Design review of a minibinder against YtcD

The binder covered a mostly helical surface of YtcD, a putative HTH-type transcriptional regulator from Stappiaceae. Every structure and outcome described here is a model's in silico prediction, and none was measured.

Target sequence: MSEPIASLWRLPGMQDCPVADTLKSIGGKHTPRVLHCLTARDHHFLELQRTLKPISRKVLTQELRHLEEIGLVARTETDDAHRRVRYALTPKGRSLTEILGRVYLWAVEHHGSEAASAA

Starting binder sequence: SRDKEIYQRMKRLVNKPKKYFSKKSQKKIDKYFKENPDGSPEALLKFLAELGEEDPDVFMAYNALQLLTQ

Predicted starting complex, target first:
Amino acid sequence: MSEPIASLWRLPGMQDCPVADTLKSIGGKHTPRVLHCLTARDHHFLELQRTLKPISRKVLTQELRHLEEIGLVARTETDDAHRRVRYALTPKGRSLTEILGRVYLWAVEHHGSEAASAA
Amino acid sequence: SRDKEIYQRMKRLVNKPKKYFSKKSQKKIDKYFKENPDGSPEALLKFLAELGEEDPDVFMAYNALQLLTQ
């Protein structure tokens, strides 16, 4: 990465960048894992916690609340007698998760090769 | 030969981030590639999907690799 692009970020006109805002909003440690788990199917809270362990109930609650607030995850109460909550990707969340898959491929392609090819 | 190239690319893309997977997953992946030096992309994806049921980092790799088959 060249330094000129990073320097542009510090200019006043570059503070309102939708990419930067998006990256900040999805920068949580567990965000990629939560979103990818939900690509397969919706989950009840305990199912998701079990899949993502070790993760505390408090941390997972905070992550899910945040993802709901930014429109990536939908929270639905079921109509059964237990009134359990299910979490699912919204269309916005599904499209972003596909983009994150491409970021994953890019990151894997470039991490080891740049470090190895310091020569 | 195209299938060989895709499989070898997928193999590299699984092995490079392997440190992020659980140690149990790392062992299973190592065994898989020892037993399948020239496998198929489809079989590898099936293996990773099953392994990913218990390891979200493997599942993330599986999702990303599916993009290569579109």

One side of that surface included the target's P32, R33, H36, T39, A40 and L52, and the other ran along a target helix from E98 to E109. Helix 4 of the 70-residue binder lay across both, while helix 1 and the loop after it met the target's V108 and E109. Edits always refer to binder positions. Each mutant was made from and compared with the parent sequence, meaning the best design up to that point.

Mutant 1. P56V replaced a proline at the start of the binder's helix 4 that rested against the target's R33 and L52. Computed binding went down, and the model could not place the mutant with confidence. Proline suits the first turn of a helix, whereas branched valine is more flexible in its backbone and a poor helix former, so the ring may have helped shape this end of the interface.

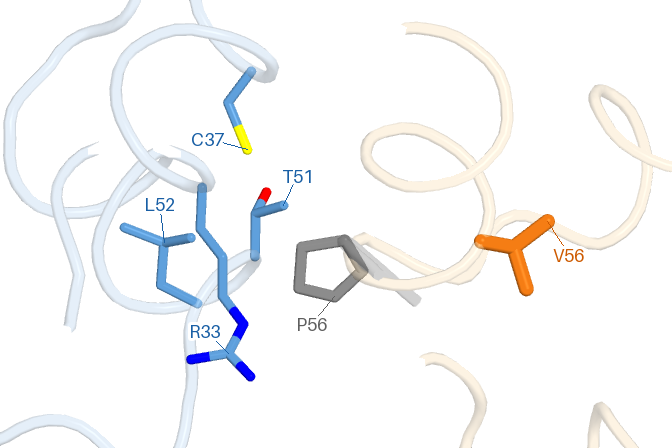
P56V is overlaid on the parent's pose beside the target's R33, C37, T51 and L52, with the old side chain gray, the new one orange and target residues blue. The close-ups each come from a single predicted structure, whose polar contacts are dashed; the description keeps to bonds found in a majority of the models.

Mutant 2. K16R changed a loop lysine that lay against the target's V108, and F59L changed a helix 4 phenylalanine that touched the target's H36 and A40. Computed binding stayed about level, and neither edit was kept. The arginine hydrogen-bonded to the backbone of V108 and leaned on both V108 and the target's G112. The leucine met H36 and C37 on the target, while the binder's P17 lost touch with V108. Both edits preserved the character of the side chain, which may explain the tolerance, although opposing effects could also have cancelled.

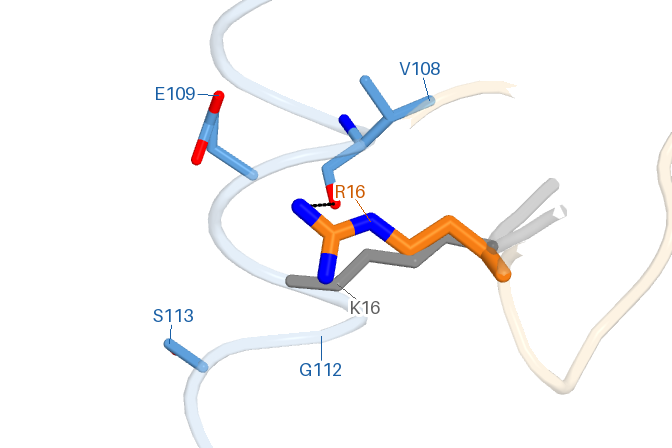
K16R is shown with the target's V108, E109, G112 and S113.

Mutant 3. R9H replaced a helix 1 arginine that formed a salt bridge with the target's E109, and K16M replaced the lysine lying on the target's V108. There was little change in computed binding, so the parent sequence stood. The histidine hydrogen-bonded to E109, and the methionine still covered V108. Elsewhere, the binder's M60 gained contact with the target's R33, its P17 left V108, and its N63 lost a hydrogen bond to the target's H36. Neither positive charge seemed essential, perhaps because each replacement kept the same partner.

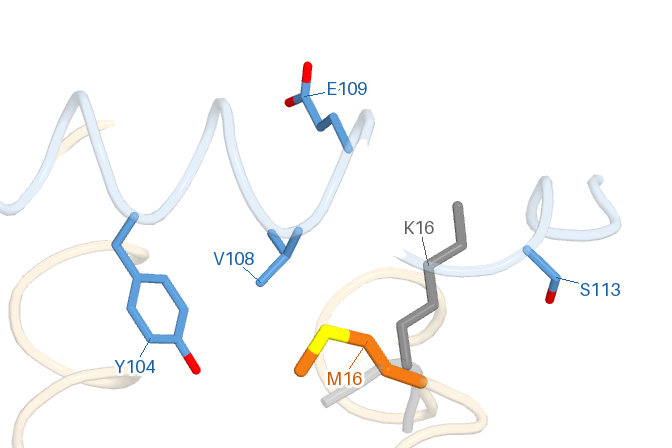
K16M is shown with the target's Y104, V108, E109 and S113.

Mutant 4. A64Q altered a helix 4 alanine nestled among the target's G101, Y104 and L105, and Q70H altered the binder's last residue, which only grazed the target's E98. Computed binding fell sharply, with no reliable pose. A glycine on the target lets a partner helix approach closely, so a long polar glutamine probably had too little room. That is a plausible cause, but the two edits were not tested apart.

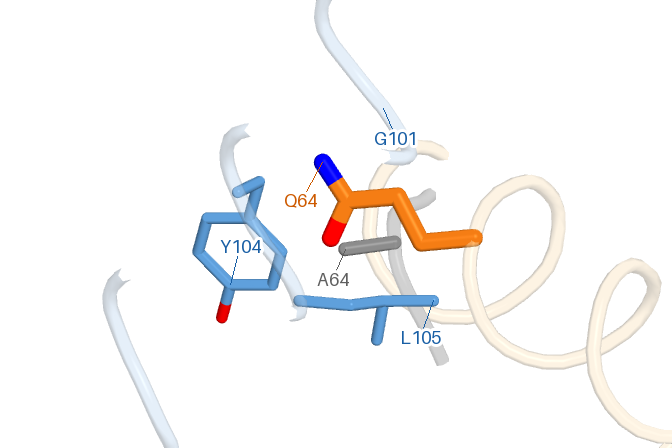
A64Q is shown with the target's G101, Y104 and L105.

Mutant 5. L67K put lysine in place of a helix 4 leucine that sat against the target's E98, G101, R102 and L105. The mutant had lower computed binding and no dependable placement. Leucine could cover L105 and the nonpolar stems of the charged residues. Lysine might have reached E98, but it probably fitted that surface less well and brought a positive charge near R102.

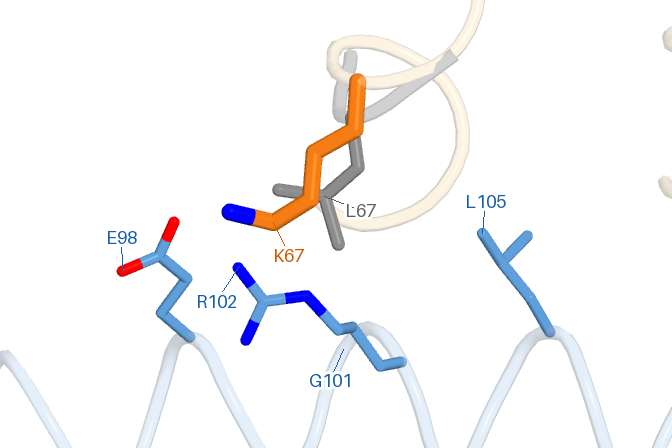
L67K is overlaid on the parent's pose beside the target's E98, G101, R102 and L105.

Mutant 6. L68K changed the next leucine of helix 4, whose partner was the target's L105. A large drop in computed binding followed, and the binder's position became uncertain. A charged group is a poor match for a leucine surface, and it may also have disturbed the packing of helix 4 within the binder.

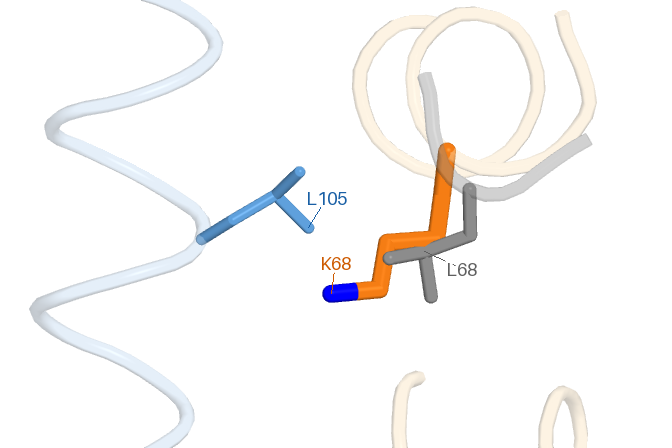
L68K is shown with the target's L105.

Mutant 7. P17N replaced a loop proline touching the target's V108, and D57Q replaced the helix 4 aspartate that paired with the target's R33. Computed binding went far down, and no trustworthy pose emerged. Neutral glutamine cannot form a salt bridge, and asparagine could have loosened the loop. The proline's contact had already vanished in mutants 2 and 3 without net cost, but its structural role had not been tested, so either edit could have been responsible.

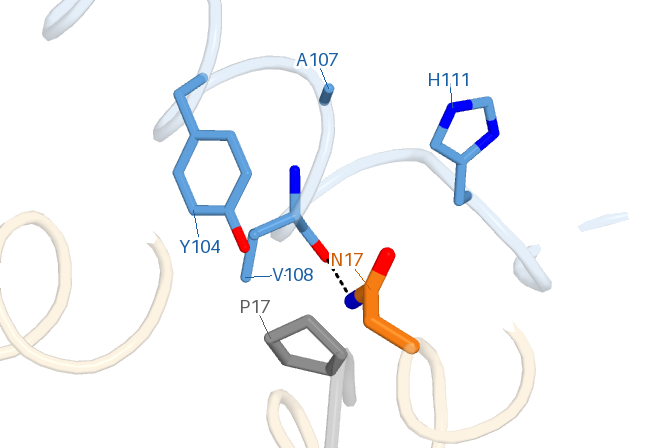
P17N is shown with the target's Y104, A107, V108 and H111.

Mutant 8. P17I changed the same proline beside the target's V108, and N63Q lengthened a helix 4 asparagine that lay on the target's H36 and hydrogen-bonded to it and to T39. The pair lowered computed binding and left the docking unresolved. Glutamine may have carried its amide past those partners, or the loop may have needed proline's rigidity. The result could not distinguish the two.

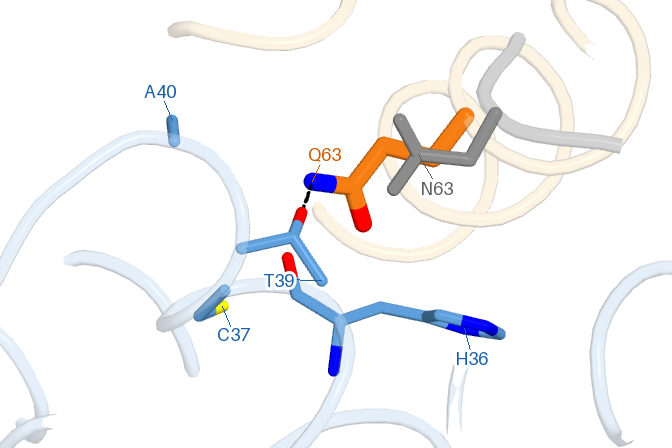
N63Q is shown with the target's H36, C37, T39 and A40.

Mutant 9. L68A shortened the binder leucine that met the target's L105. Computed binding declined, though less than with lysine, and the model settled on no firm pose. Alanine adds no charge and favors helices, so the loss suggested that nonpolar bulk mattered here, whether against the target or within the binder.

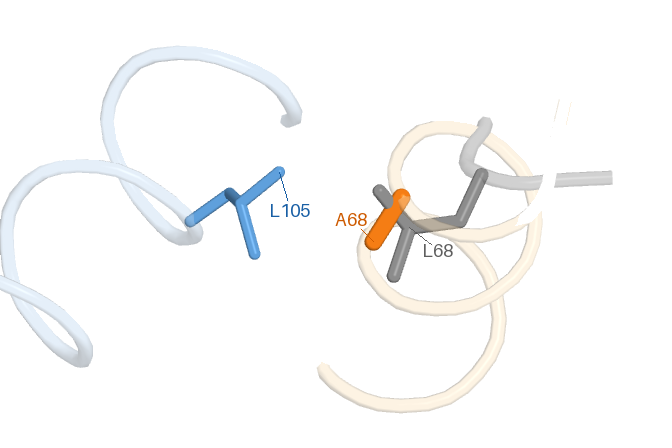
L68A is shown with the target's L105.

Mutant 10. L13E replaced a helix 1 leucine lying across the target's V108 and E109. The result was a steep loss of computed binding, without a credible pose. Glutamate would have taken nonpolar cover from V108 and set a negative charge next to E109, and both effects probably contributed.

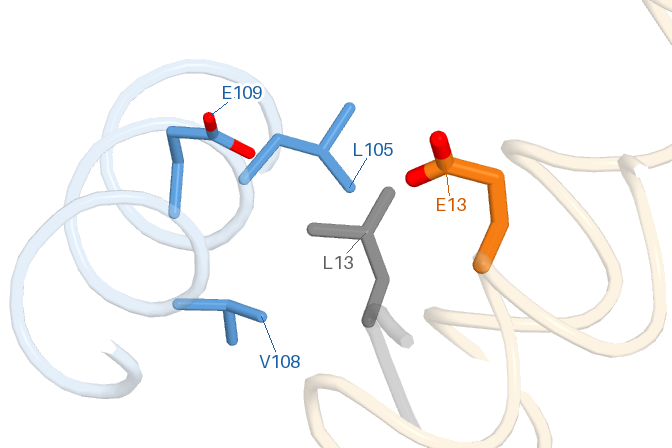
L13E is shown with the target's L105, V108 and E109.

Mutant 11. E54D shortened an acidic residue in the loop before helix 4, where it had no consistent contact with the target. Computed binding went up, and this mutant became the parent sequence. The aspartate had no steady partner either. The binder's M60 gained the target's R33, while P17 left the target's V108 and N63 lost its hydrogen bond to the target's H36. The same shifts had brought no gain in mutant 3, so the contacts did not explain the result. Aspartate may simply have suited the turn into the helix.

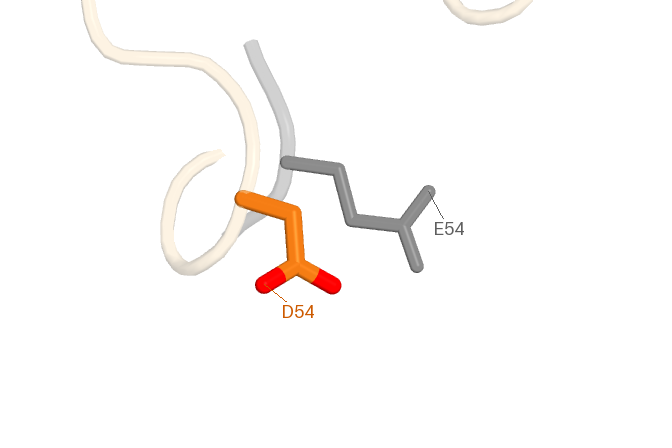
E54D is shown, with no target residue close enough to be drawn.

Mutant 12. On the E54D background, N63D changed the asparagine resting on the target's H36, and L68I changed the leucine next to the target's L105. Computed binding dropped heavily, and the complex could not be modelled with confidence. Aspartate adds a charge and gives up the amide's hydrogen-bond donor, while isoleucine branches nearer the backbone and suits helices less well. Either or both could have spoiled the fit.

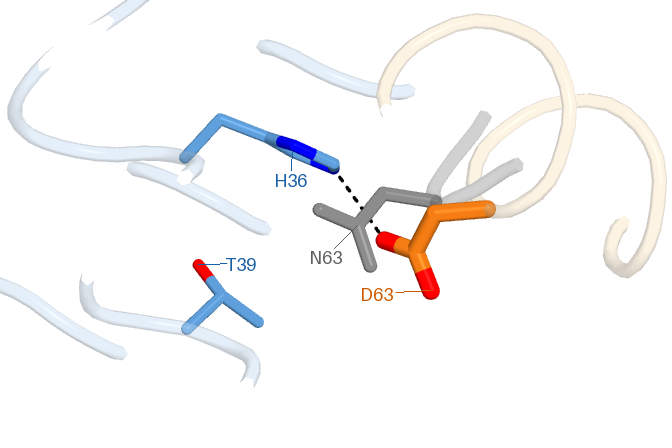
N63D is shown with the target's H36 and T39.

Mutant 13. P56A replaced the proline, which in this parent touched the target's R33, C37, T51 and L52, and A64V enlarged the alanine facing the target's G101, Y104 and L105. Computed binding decreased, and the edits were discarded. A56 lost C37 but formed a hydrogen bond between its backbone and that of T51, while V64 kept the alanine's partners. The binder's F59 picked up C37, and N63 regained its bond to the target's H36. However, the binder's M60, A61 and L67 lost R33, Y104 and G101, respectively. Valine may have nudged the helix outward, but losing P56 had already proved costly in mutant 1, so the cause remained open.

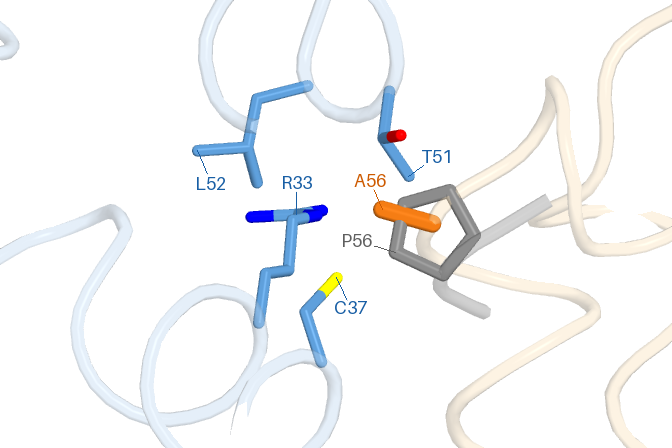
P56A is shown with the target's R33, C37, T51 and L52.

Mutant 14. F59M replaced the helix 4 phenylalanine, which now lay against the target's T39 and A40. Computed binding rose, and the edit joined E54D in the parent sequence. Methionine kept A40 and touched the target's H36 in place of T39. Its flexible, unbranched chain may have followed this surface better than a rigid ring. Reaching H36 was probably not the whole reason, since leucine had also done so in mutant 2, where the paired edits left computed binding unchanged.

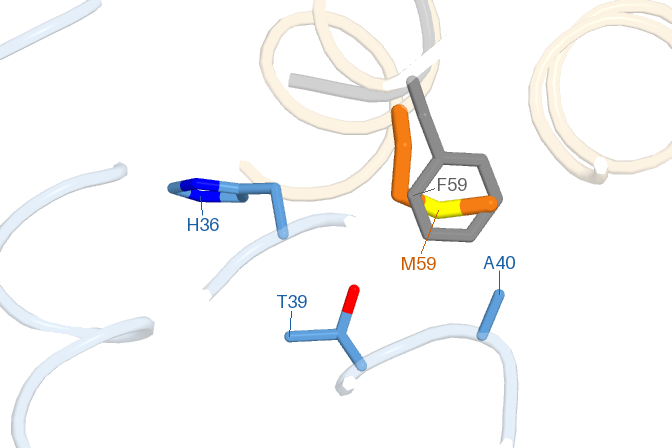
F59M is shown with the target's H36, T39 and A40.

Mutant 15. S25N in helix 2 and A43G in helix 3 changed residues with no lasting contact with the target. Together they raised computed binding, and both were carried forward. Neither new residue engaged the target, but the binder's N63 gained a hydrogen bond to the backbone of the target's T97. A small adjustment of the binder's fold may have repositioned helix 4, though neither edit could be credited alone.

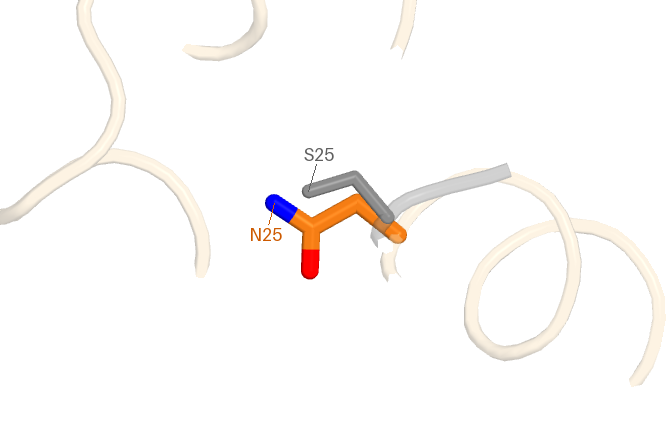
S25N is shown, with no target residue close enough to be drawn.

Mutant 16. A61P replaced a helix 4 alanine that touched the target's Y104. Computed binding plunged, no convincing pose remained, and the parent sequence was retained. Unlike position 56, this site lay beyond the first turn, where proline breaks the backbone hydrogen bonding. It probably distorted the helix that carried most of the interface.

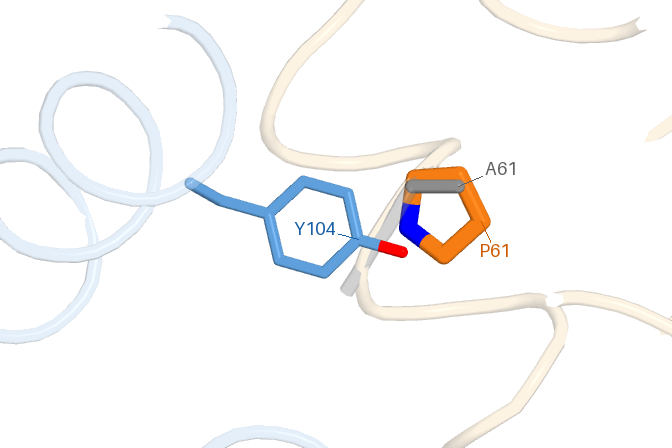
A61P is shown with the target's Y104.

The best design was mutant 15, carrying S25N, A43G, E54D and F59M. Its computed binding was far above that of the starting design, and its interface was predicted with confidence.

Final binder sequence: SRDKEIYQRMKRLVNKPKKYFSKKNQKKIDKYFKENPDGSPEGLLKFLAELGEDDPDVMMAYNALQLLTQ

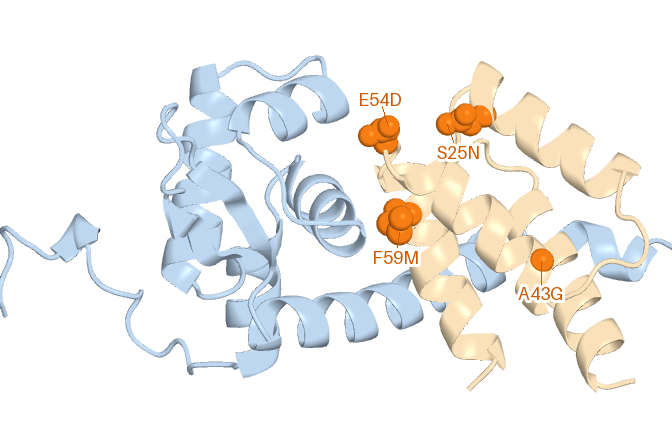
The whole final complex is shown with the target pale blue, the binder pale orange and the side chains that differ from the start as orange spheres.

In the final model, the binder's D54 formed a salt bridge with the target's R41, which had not been evident when that edit was made, and E53 shared a backbone hydrogen bond with the same arginine. The binder's Y20 lay on the target's V108, while L68 was no longer among the main contacts.

Overall, the predictions favored an unbroken helix 4 with proline at its start, at position 56. Methionine suited position 59 against the target's H36 and A40, alongside M60, which spanned the target's P32, R33, H36 and Y104. Leucine was preferred at 67 and 68, near the target's L105, and at 13, over the target's V108 and E109. Small A64 facing the target's G101, D57 paired with its R33, and N63 bonded to its H36 and T97 also looked worth keeping, although these were only changed in pairs of edits. Positions 9 and 16 appeared more forgiving, and edits outside the main contacts could raise computed binding. The predictions argued against lysine at 67 or 68, glutamate at 13, loss of bulk at 68, and proline in the middle of helix 4.